# Nanobody Edits at the Surface of a DUF6916 Protein

A phenylalanine on one strand of the target, a DUF6916 domain-containing protein from Pleioneaceae, offered an aromatic surface to a 118-residue nanobody. In the starting design, CDR1 and CDR3 gathered around this ring, while CDR2 lay against a more polar patch nearby.

Target sequence: MEKFNYQTLKSMQGEKLTLKNSDDTQVELTVDEISTTQAHDDKREAFSVLLSGDKETPLAQGTYQINHQSFGEVSLFMSPNSETEYEIIINRELQE

Starting nanobody sequence: QVQLVQSGGGLVQAGGSLRLSCAASVRIDSLLVLGWYRQAPGKQRELVADIYHRGYIIYADSGKGRFTISRDNAKNTVYLQMNRLKPEDTAVYYCHAISKEGPYEEAWGQGTQVTVSS

Backbone model:
Amino acid sequence: MEKFNYQTLKSMQGEKLTLKNSDDTQVELTVDEISTTQAHDDKREAFSVLLSGDKETPLAQGTYQINHQSFGEVSLFMSPNSETEYEIIINRELQE
Amino acid sequence: QVQLVQSGGGLVQAGGSLRLSCAASVRIDSLLVLGWYRQAPGKQRELVADIYHRGYIIYADSGKGRFTISRDNAKNTVYLQMNRLKPEDTAVYYCHAISKEGPYEEAWGQGTQVTVSS
Repeated sequence: MEKFNYQTLKSMQGEKLTLKNSDDTQVELTVDEISTTQAHDDKREAFSVLLSGDKETPLAQGTYQINHQSFGEVSLFMSPNSETEYEIIINRELQE
Repeated sequence: QVQLVQSGGGLVQAGGSLRLSCAASVRIDSLLVLGWYRQAPGKQRELVADIYHRGYIIYADSGKGRFTISRDNAKNTVYLQMNRLKPEDTAVYYCHAISKEGPYEEAWGQGTQVTVSS
């Protein structure tokens, strides 16, 4: 989880992530855009990750296991923005 | 904690219309998704409609073309306009929300009975 951060994801635009839901169904999504949100500052990491997928494999909202060599495996809530675009929102306090 | 207070509902004849309302205790722009579920006796709770924070809307097939979800940010309220109601739409309808902030807390409204007579 600590490696799933703004700097890591910003460096990953265009790369593919592997996602798995509770059904053991695996799908790849492409990292499109990473943007900080209004809450982001020196004490709080707050950003949005936009991911794109295939129209033929629509994904429901839910918690997914997400894998990439840059951050390993994390479980994160993901919601749809369209039939092909998804979003993960991070908002957490940074440790001193 | 998000609180959702529902209003609307009741008894209506088949072919009629109802509008359900759900007021949130927080600004709607703090919510990731806001929507409606329903549960008929002996059945599992099922999605009716969701509206996501960026404006994406999902309708379940059972109400597609007849139901319209909308929101009023100034009133912190989401609506479900139900037209051409059928007896099979009879159920308790629940407002549902998920906050944007982790840990992605869910909130449910108290439930509103909708009864459609033939």

All structures and binding effects described here were predicted by computation, and none was measured. Numbering runs sequentially along each chain and follows no antibody scheme. Each mutant of the binder was compared with its parent, the best design up to that point.

## CDR1 and CDR2 around target Ser79

The first edit, Tyr52Phe, removed the hydroxyl from a CDR2 tyrosine that hydrogen-bonded to target Gln61 and rested against Gln61, Ser79 and Pro80. For binding to the target, it was predicted to be detrimental. The ring kept its packing partners, so the missing hydrogen bond was the likely cost.

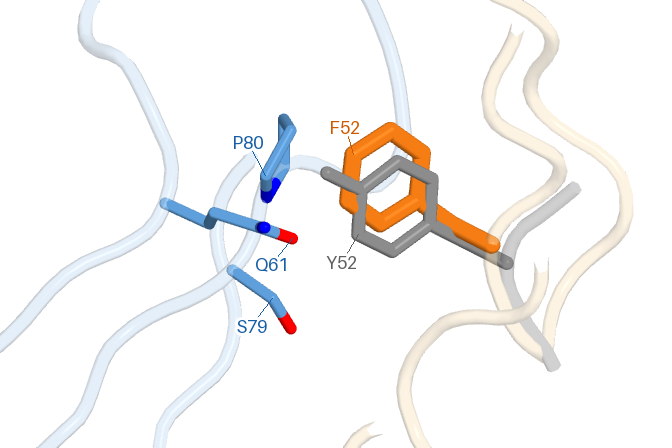
Tyr52Phe beside target Gln61, Ser79 and Pro80, with the old side chain gray, the new one orange and target residues blue. Each close-up shows one of several predicted models, with close polar atoms joined by dashes; the text follows the consensus of the predictions, so the two can differ.

Leu32Tyr enlarged a CDR1 leucine that lay against target Phe77 and Ser79. Taken on its own, it appeared to disfavor modelled binding strongly. The mutant could not be placed reliably on the target, perhaps because the site had no room for a rigid ring.

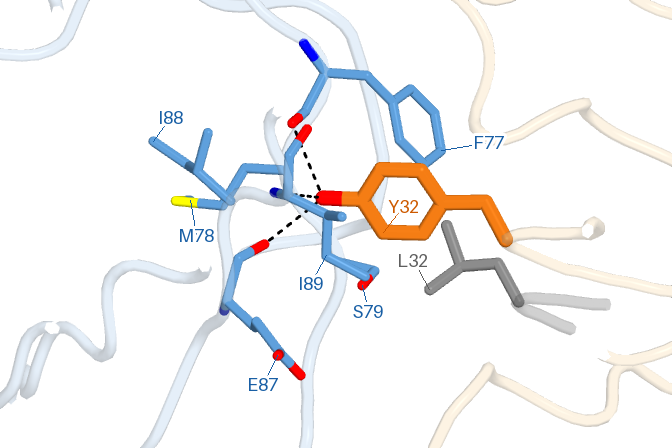
Leu32Tyr with target Phe77, Ser79, Glu87 and Ile89.

Leu32Gly/Tyr52Phe removed both the side chain touching target Phe77 and the hydroxyl bonded to target Gln61. Predicted binding went sharply down against the parent, and no dependable binding geometry emerged. The drop exceeded that of Tyr52Phe alone, suggesting that glycine sacrificed useful packing or loosened CDR1.

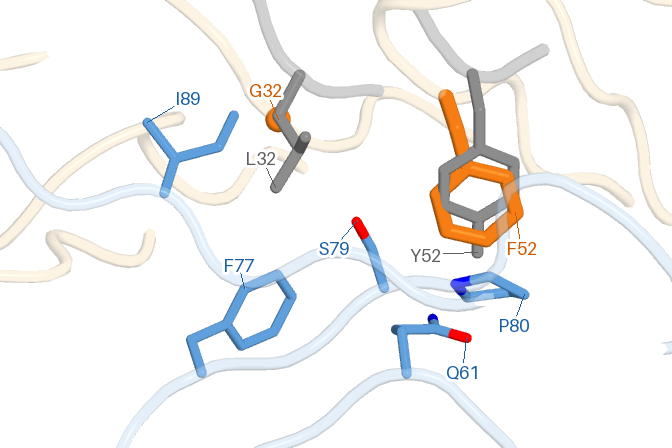
Leu32Gly/Tyr52Phe with target Gln61, Phe77, Ser79, Pro80 and Ile89.

## Binder rings along the target's strands and loop

Tyr104Ala truncated a CDR3 residue that touched target Phe77 and hydrogen-bonded to the backbone of target Ile89. The mutant's computed affinity probably sank below the parent's. Alanine made no lasting contact, presumably being too short to reach either partner.

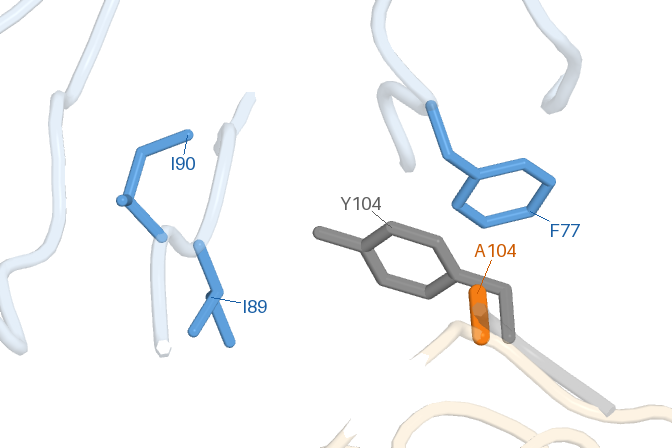
Tyr104Ala with target Phe77, Ile89 and Ile90.

Tyr56Lys replaced the CDR2 ring that covered target Pro80, Asn81 and Ser82. Set against the parent, the mutant was found to be far inferior in predicted binding. Its position on the target was uncertain, and a flexible, charged chain was probably a poor substitute for a flat packing surface.

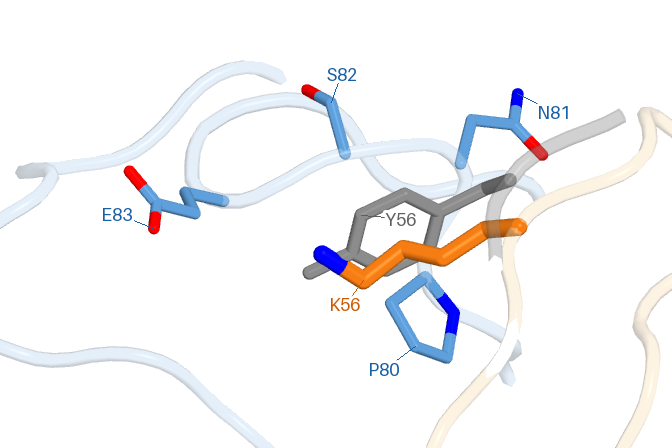
Tyr56Lys with target Pro80, Asn81, Ser82 and Glu83.

His53Gln changed a CDR2 residue that hydrogen-bonded to target Glu87. Expected affinity decreased greatly relative to the parent. Glutamine kept that bond and reached target Ile89, but binder Leu32, Tyr52 and Lys100 lost, respectively, their contact with target Ser79, hydrogen bond to Gln61 and contact with Ile89. The histidine ring may have helped to seat the surrounding loops.

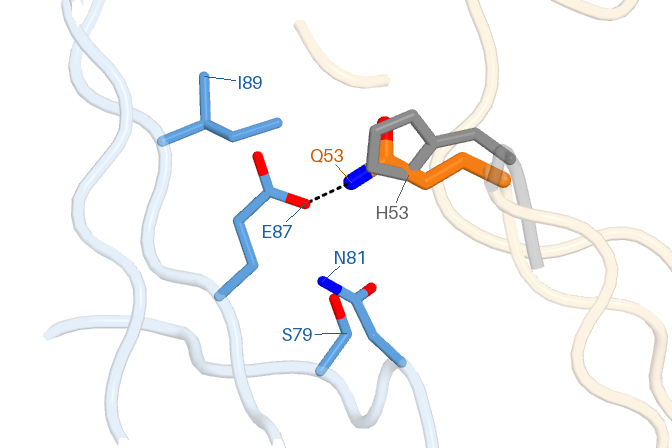
His53Gln with target Ser79, Asn81, Glu87 and Ile89.

## The CDR3 tip and the surroundings of target Phe77

Gly102Tyr placed a ring at a CDR3 position that had no stable contact with the target. The edit was computed to be beneficial for binding, and this mutant became the parent. Tyr102 settled against target Met1 and Leu76, and its backbone hydrogen-bonded to that of target Asn91. Binder Glu101 gained a salt bridge to target Arg44, and binder Leu32 and His53 reached target Ile89, although Leu32 left Ser79. Burying more nonpolar surface probably anchored the loop.

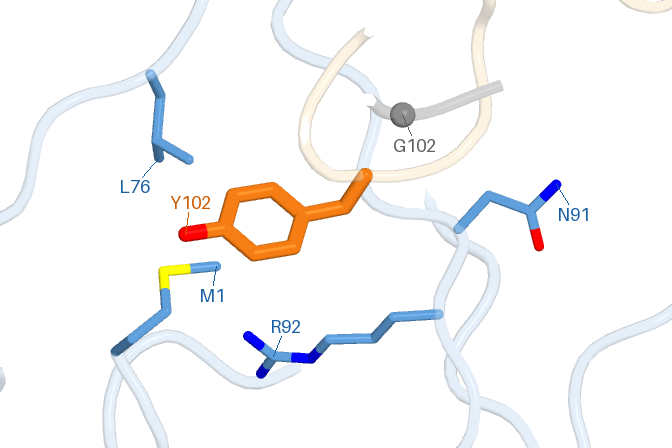
Gly102Tyr with target Met1, Leu76, Asn91 and Arg92.

Val33His altered a CDR1 residue that only grazed target Gln61. By itself, it appeared to weigh heavily against predicted binding. Histidine merely brushed target Gln61 and Phe77, while hydrogen bonds from binder Tyr52 to target Gln61 and from binder Glu101 to target Asn91 disappeared. The larger, polar ring may have displaced its neighbors.

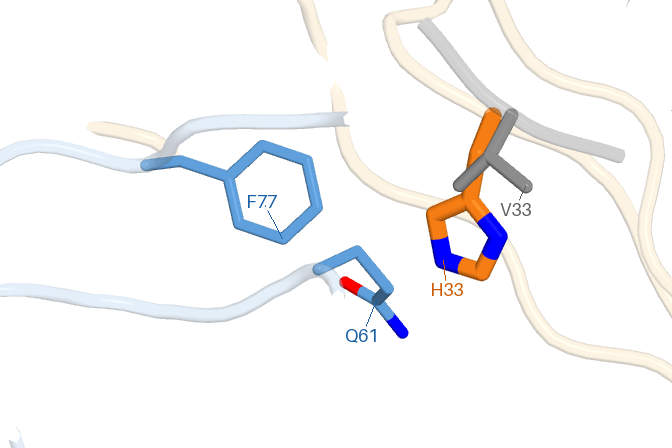
Val33His with target Gln61 and Phe77.

Ile98Leu moved the branch point of a CDR3 side chain that rested on target Phe77. Modelled binding was down against the parent. Leucine touched the same ring, so the contacts did not explain the loss, though branching at the beta carbon may have suited the local backbone.

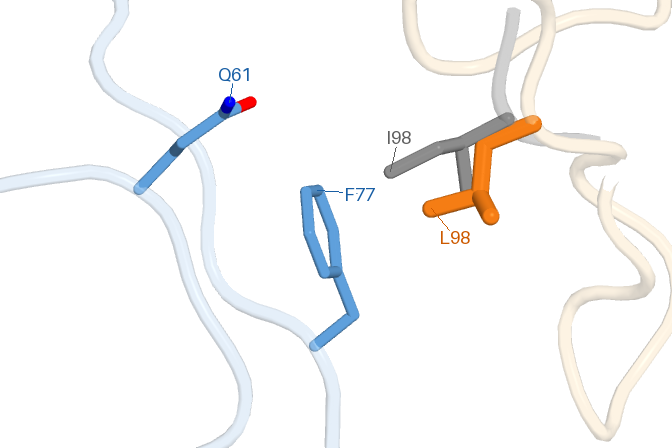
Ile98Leu with target Gln61 and Phe77.

## The salt bridges and the polar rim

Arg54Gly/Ile58Thr changed two CDR2 residues: the arginine lay against target Asn81 and formed a salt bridge with Glu87, while the isoleucine skimmed target Pro80. Predicted affinity probably fell below the parent's. Gly54 made no persistent contact, Thr58 stayed marginal, and binder Asp50 replaced Tyr52 as the hydrogen-bond partner of target Gln61. The lost salt bridge was a plausible cause, but the two edits were not separated.

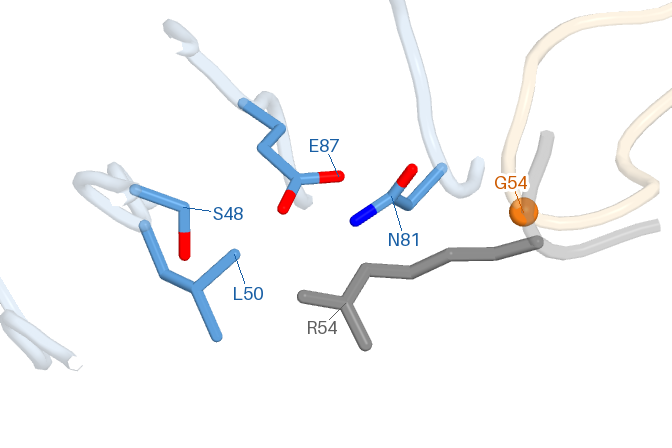
Arg54Gly with target Ser48, Leu50, Asn81 and Glu87.

Arg54Asn/Ile58Phe exchanged the same salt-bridging arginine and peripheral isoleucine for an amide and a ring. Compared with the parent, its computed binding proved inferior. Asn54 hydrogen-bonded to target Asn81, Phe58 found no steady partner, and target Gln61 again switched from binder Tyr52 to Asp50. New packing of binder Val33 on target Phe77 and binder His53 on target Glu87 apparently could not offset the lost charge pair or the change at position 58.

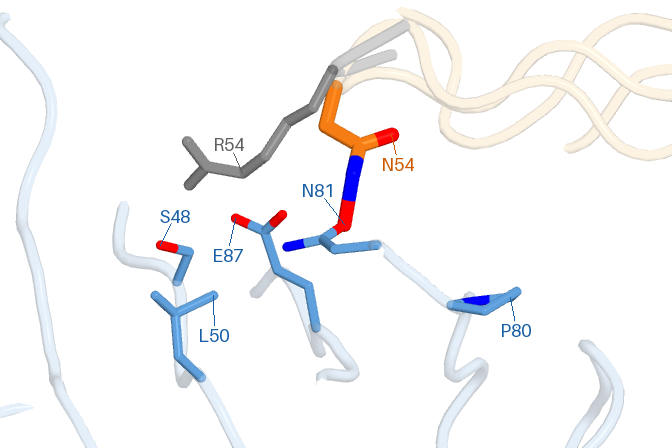
Arg54Asn with target Pro80, Asn81 and Glu87.

Glu101Met removed a CDR3 carboxylate that paired with target Arg44 and hydrogen-bonded to target Asn91. Expected affinity roughly matched that of the parent, which was retained. Methionine lay against both residues, so packing seemed able to stand in for the polar bonds.

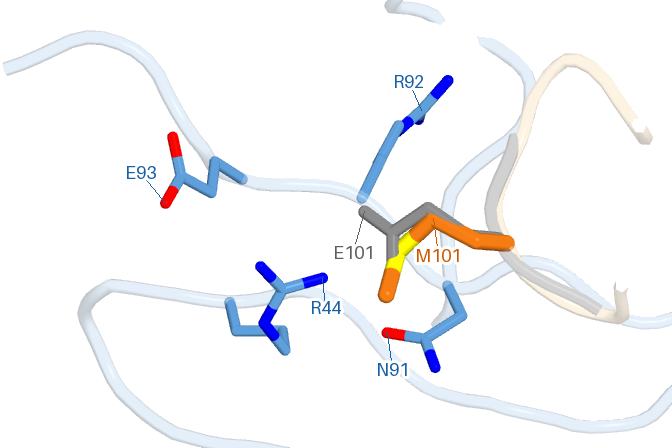
Glu101Met with target Arg44, Asn91, Arg92 and Glu93.

Tyr56Leu put an aliphatic chain in place of the ring spanning target Pro80, Asn81 and Ser82. Its predicted effect on binding was detrimental. Leucine kept the first two contacts but missed Ser82. Together with the lysine mutant, this suggested a need for the breadth of a ring.

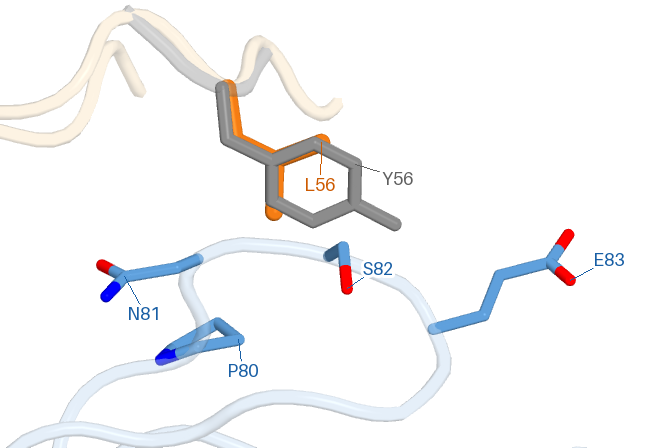
Tyr56Leu with target Pro80, Asn81, Ser82 and Glu83.

## Packing at target Gln61 and Phe77

Tyr52Phe/Ile98Val removed the hydroxyl bonded to target Gln61 and shortened a side chain touching target Phe77. Taken together, the edits appeared to favor modelled binding, and both were carried forward. Each new residue kept its predecessor's packing, and binder Asp50 took up the hydrogen bond to Gln61. That replacement may have made the hydroxyl dispensable. However, Tyr52Phe alone had been unfavorable in the starting design and Ile98Val was never tried alone, so neither edit could take the credit.

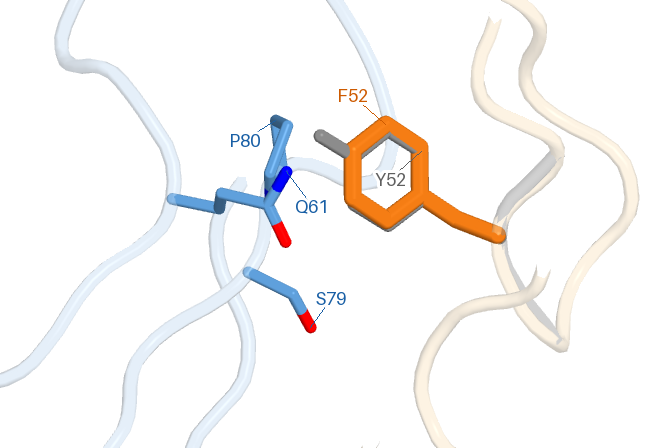
Tyr52Phe with target Gln61, Ser79 and Pro80.

Leu32Ile reshaped the CDR1 side chain that now touched target Phe77 and Ile89. Predicted binding went up, and the mutant became the parent. Isoleucine retained only the Phe77 contact, so the contacts left the gain unexplained. Its beta branch may have steadied the loop.

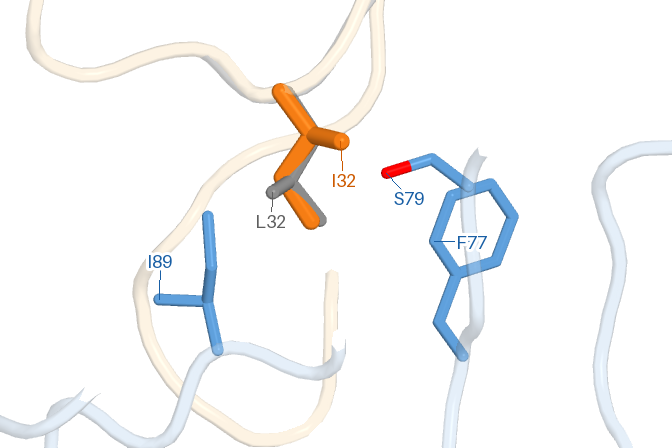
Leu32Ile with target Phe77, Ser79 and Ile89.

## Charged side chains of CDR2 and CDR3

Arg54Tyr/Lys100Met removed two positive charges, an arginine engaging target Asn81 and Glu87 and a lysine lying on target Ile89. Computed affinity probably dropped below the parent's. Tyr54 touched Glu87 without a salt bridge, and Met100 stayed on Ile89. Target Gln61 gained a contact with binder Val33 but lost its bond to Asp50. The missing polar interactions were a likely cause, although either edit could have been responsible.

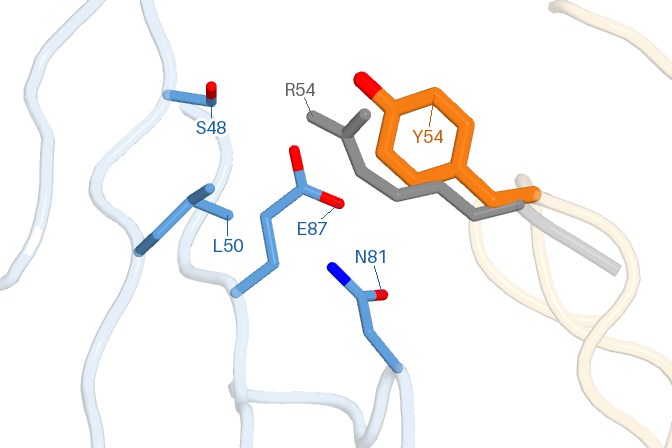
Arg54Tyr with target Ser48, Leu50, Asn81 and Glu87.

Glu101Leu replaced the salt-bridge partner of target Arg44 with a nonpolar side chain. Set against the parent, the mutant was about indistinguishable in predicted binding and was not kept. Leucine leaned on target Asn91, which perhaps compensated for the lost charge pair.

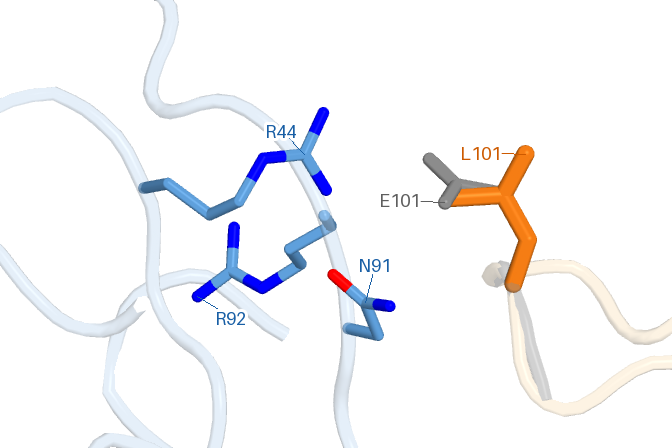
Glu101Leu with target Arg44, Asn91 and Arg92.

## The whole interface

The best design carried Leu32Ile/Tyr52Phe/Ile98Val/Gly102Tyr. It was predicted to bind far better than the starting nanobody, and its interface was modelled with confidence.

Final nanobody sequence: QVQLVQSGGGLVQAGGSLRLSCAASVRIDSLIVLGWYRQAPGKQRELVADIFHRGYIIYADSGKGRFTISRDNAKNTVYLQMNRLKPEDTAVYYCHAVSKEYPYEEAWGQGTQVTVSS

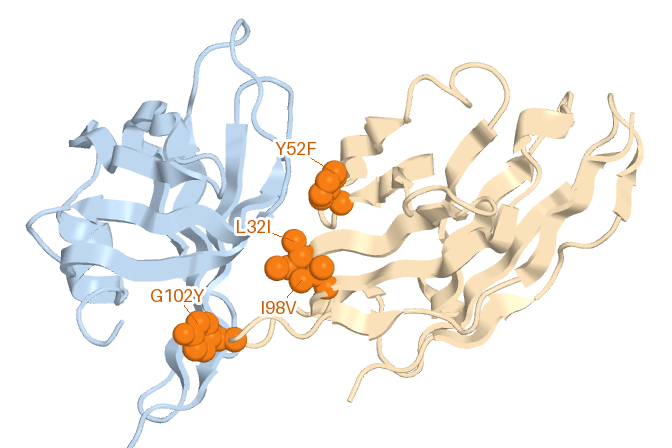
The final complex, with the target pale blue, the binder pale orange and the side chains that differ from the start as orange spheres.

Around target Phe77, the predictions favored compact, beta-branched hydrophobic side chains at binder positions 32 and 98, together with Tyr104, which also bonded to the backbone of target Ile89. They favored aromatic rings on the flanking surfaces, with binder Tyr56 over target Pro80 to Ser82 and binder Tyr102 against target Met1 and Leu76. Target Glu87 was best served by binder His53 and Arg54. Target Gln61 appeared to want a hydrogen-bond partner, and binder Phe52 was favored only alongside Val98, with Asp50 supplying that bond. Binder position 101 accepted glutamate, methionine or leucine about equally.

The predictions argued against tyrosine or glycine at binder position 32, histidine at 33, glutamine at 53, leucine at 98, and removal of the rings at 56 or 104. Every mutant lacking Arg54 also fared worse, although each carried a second edit.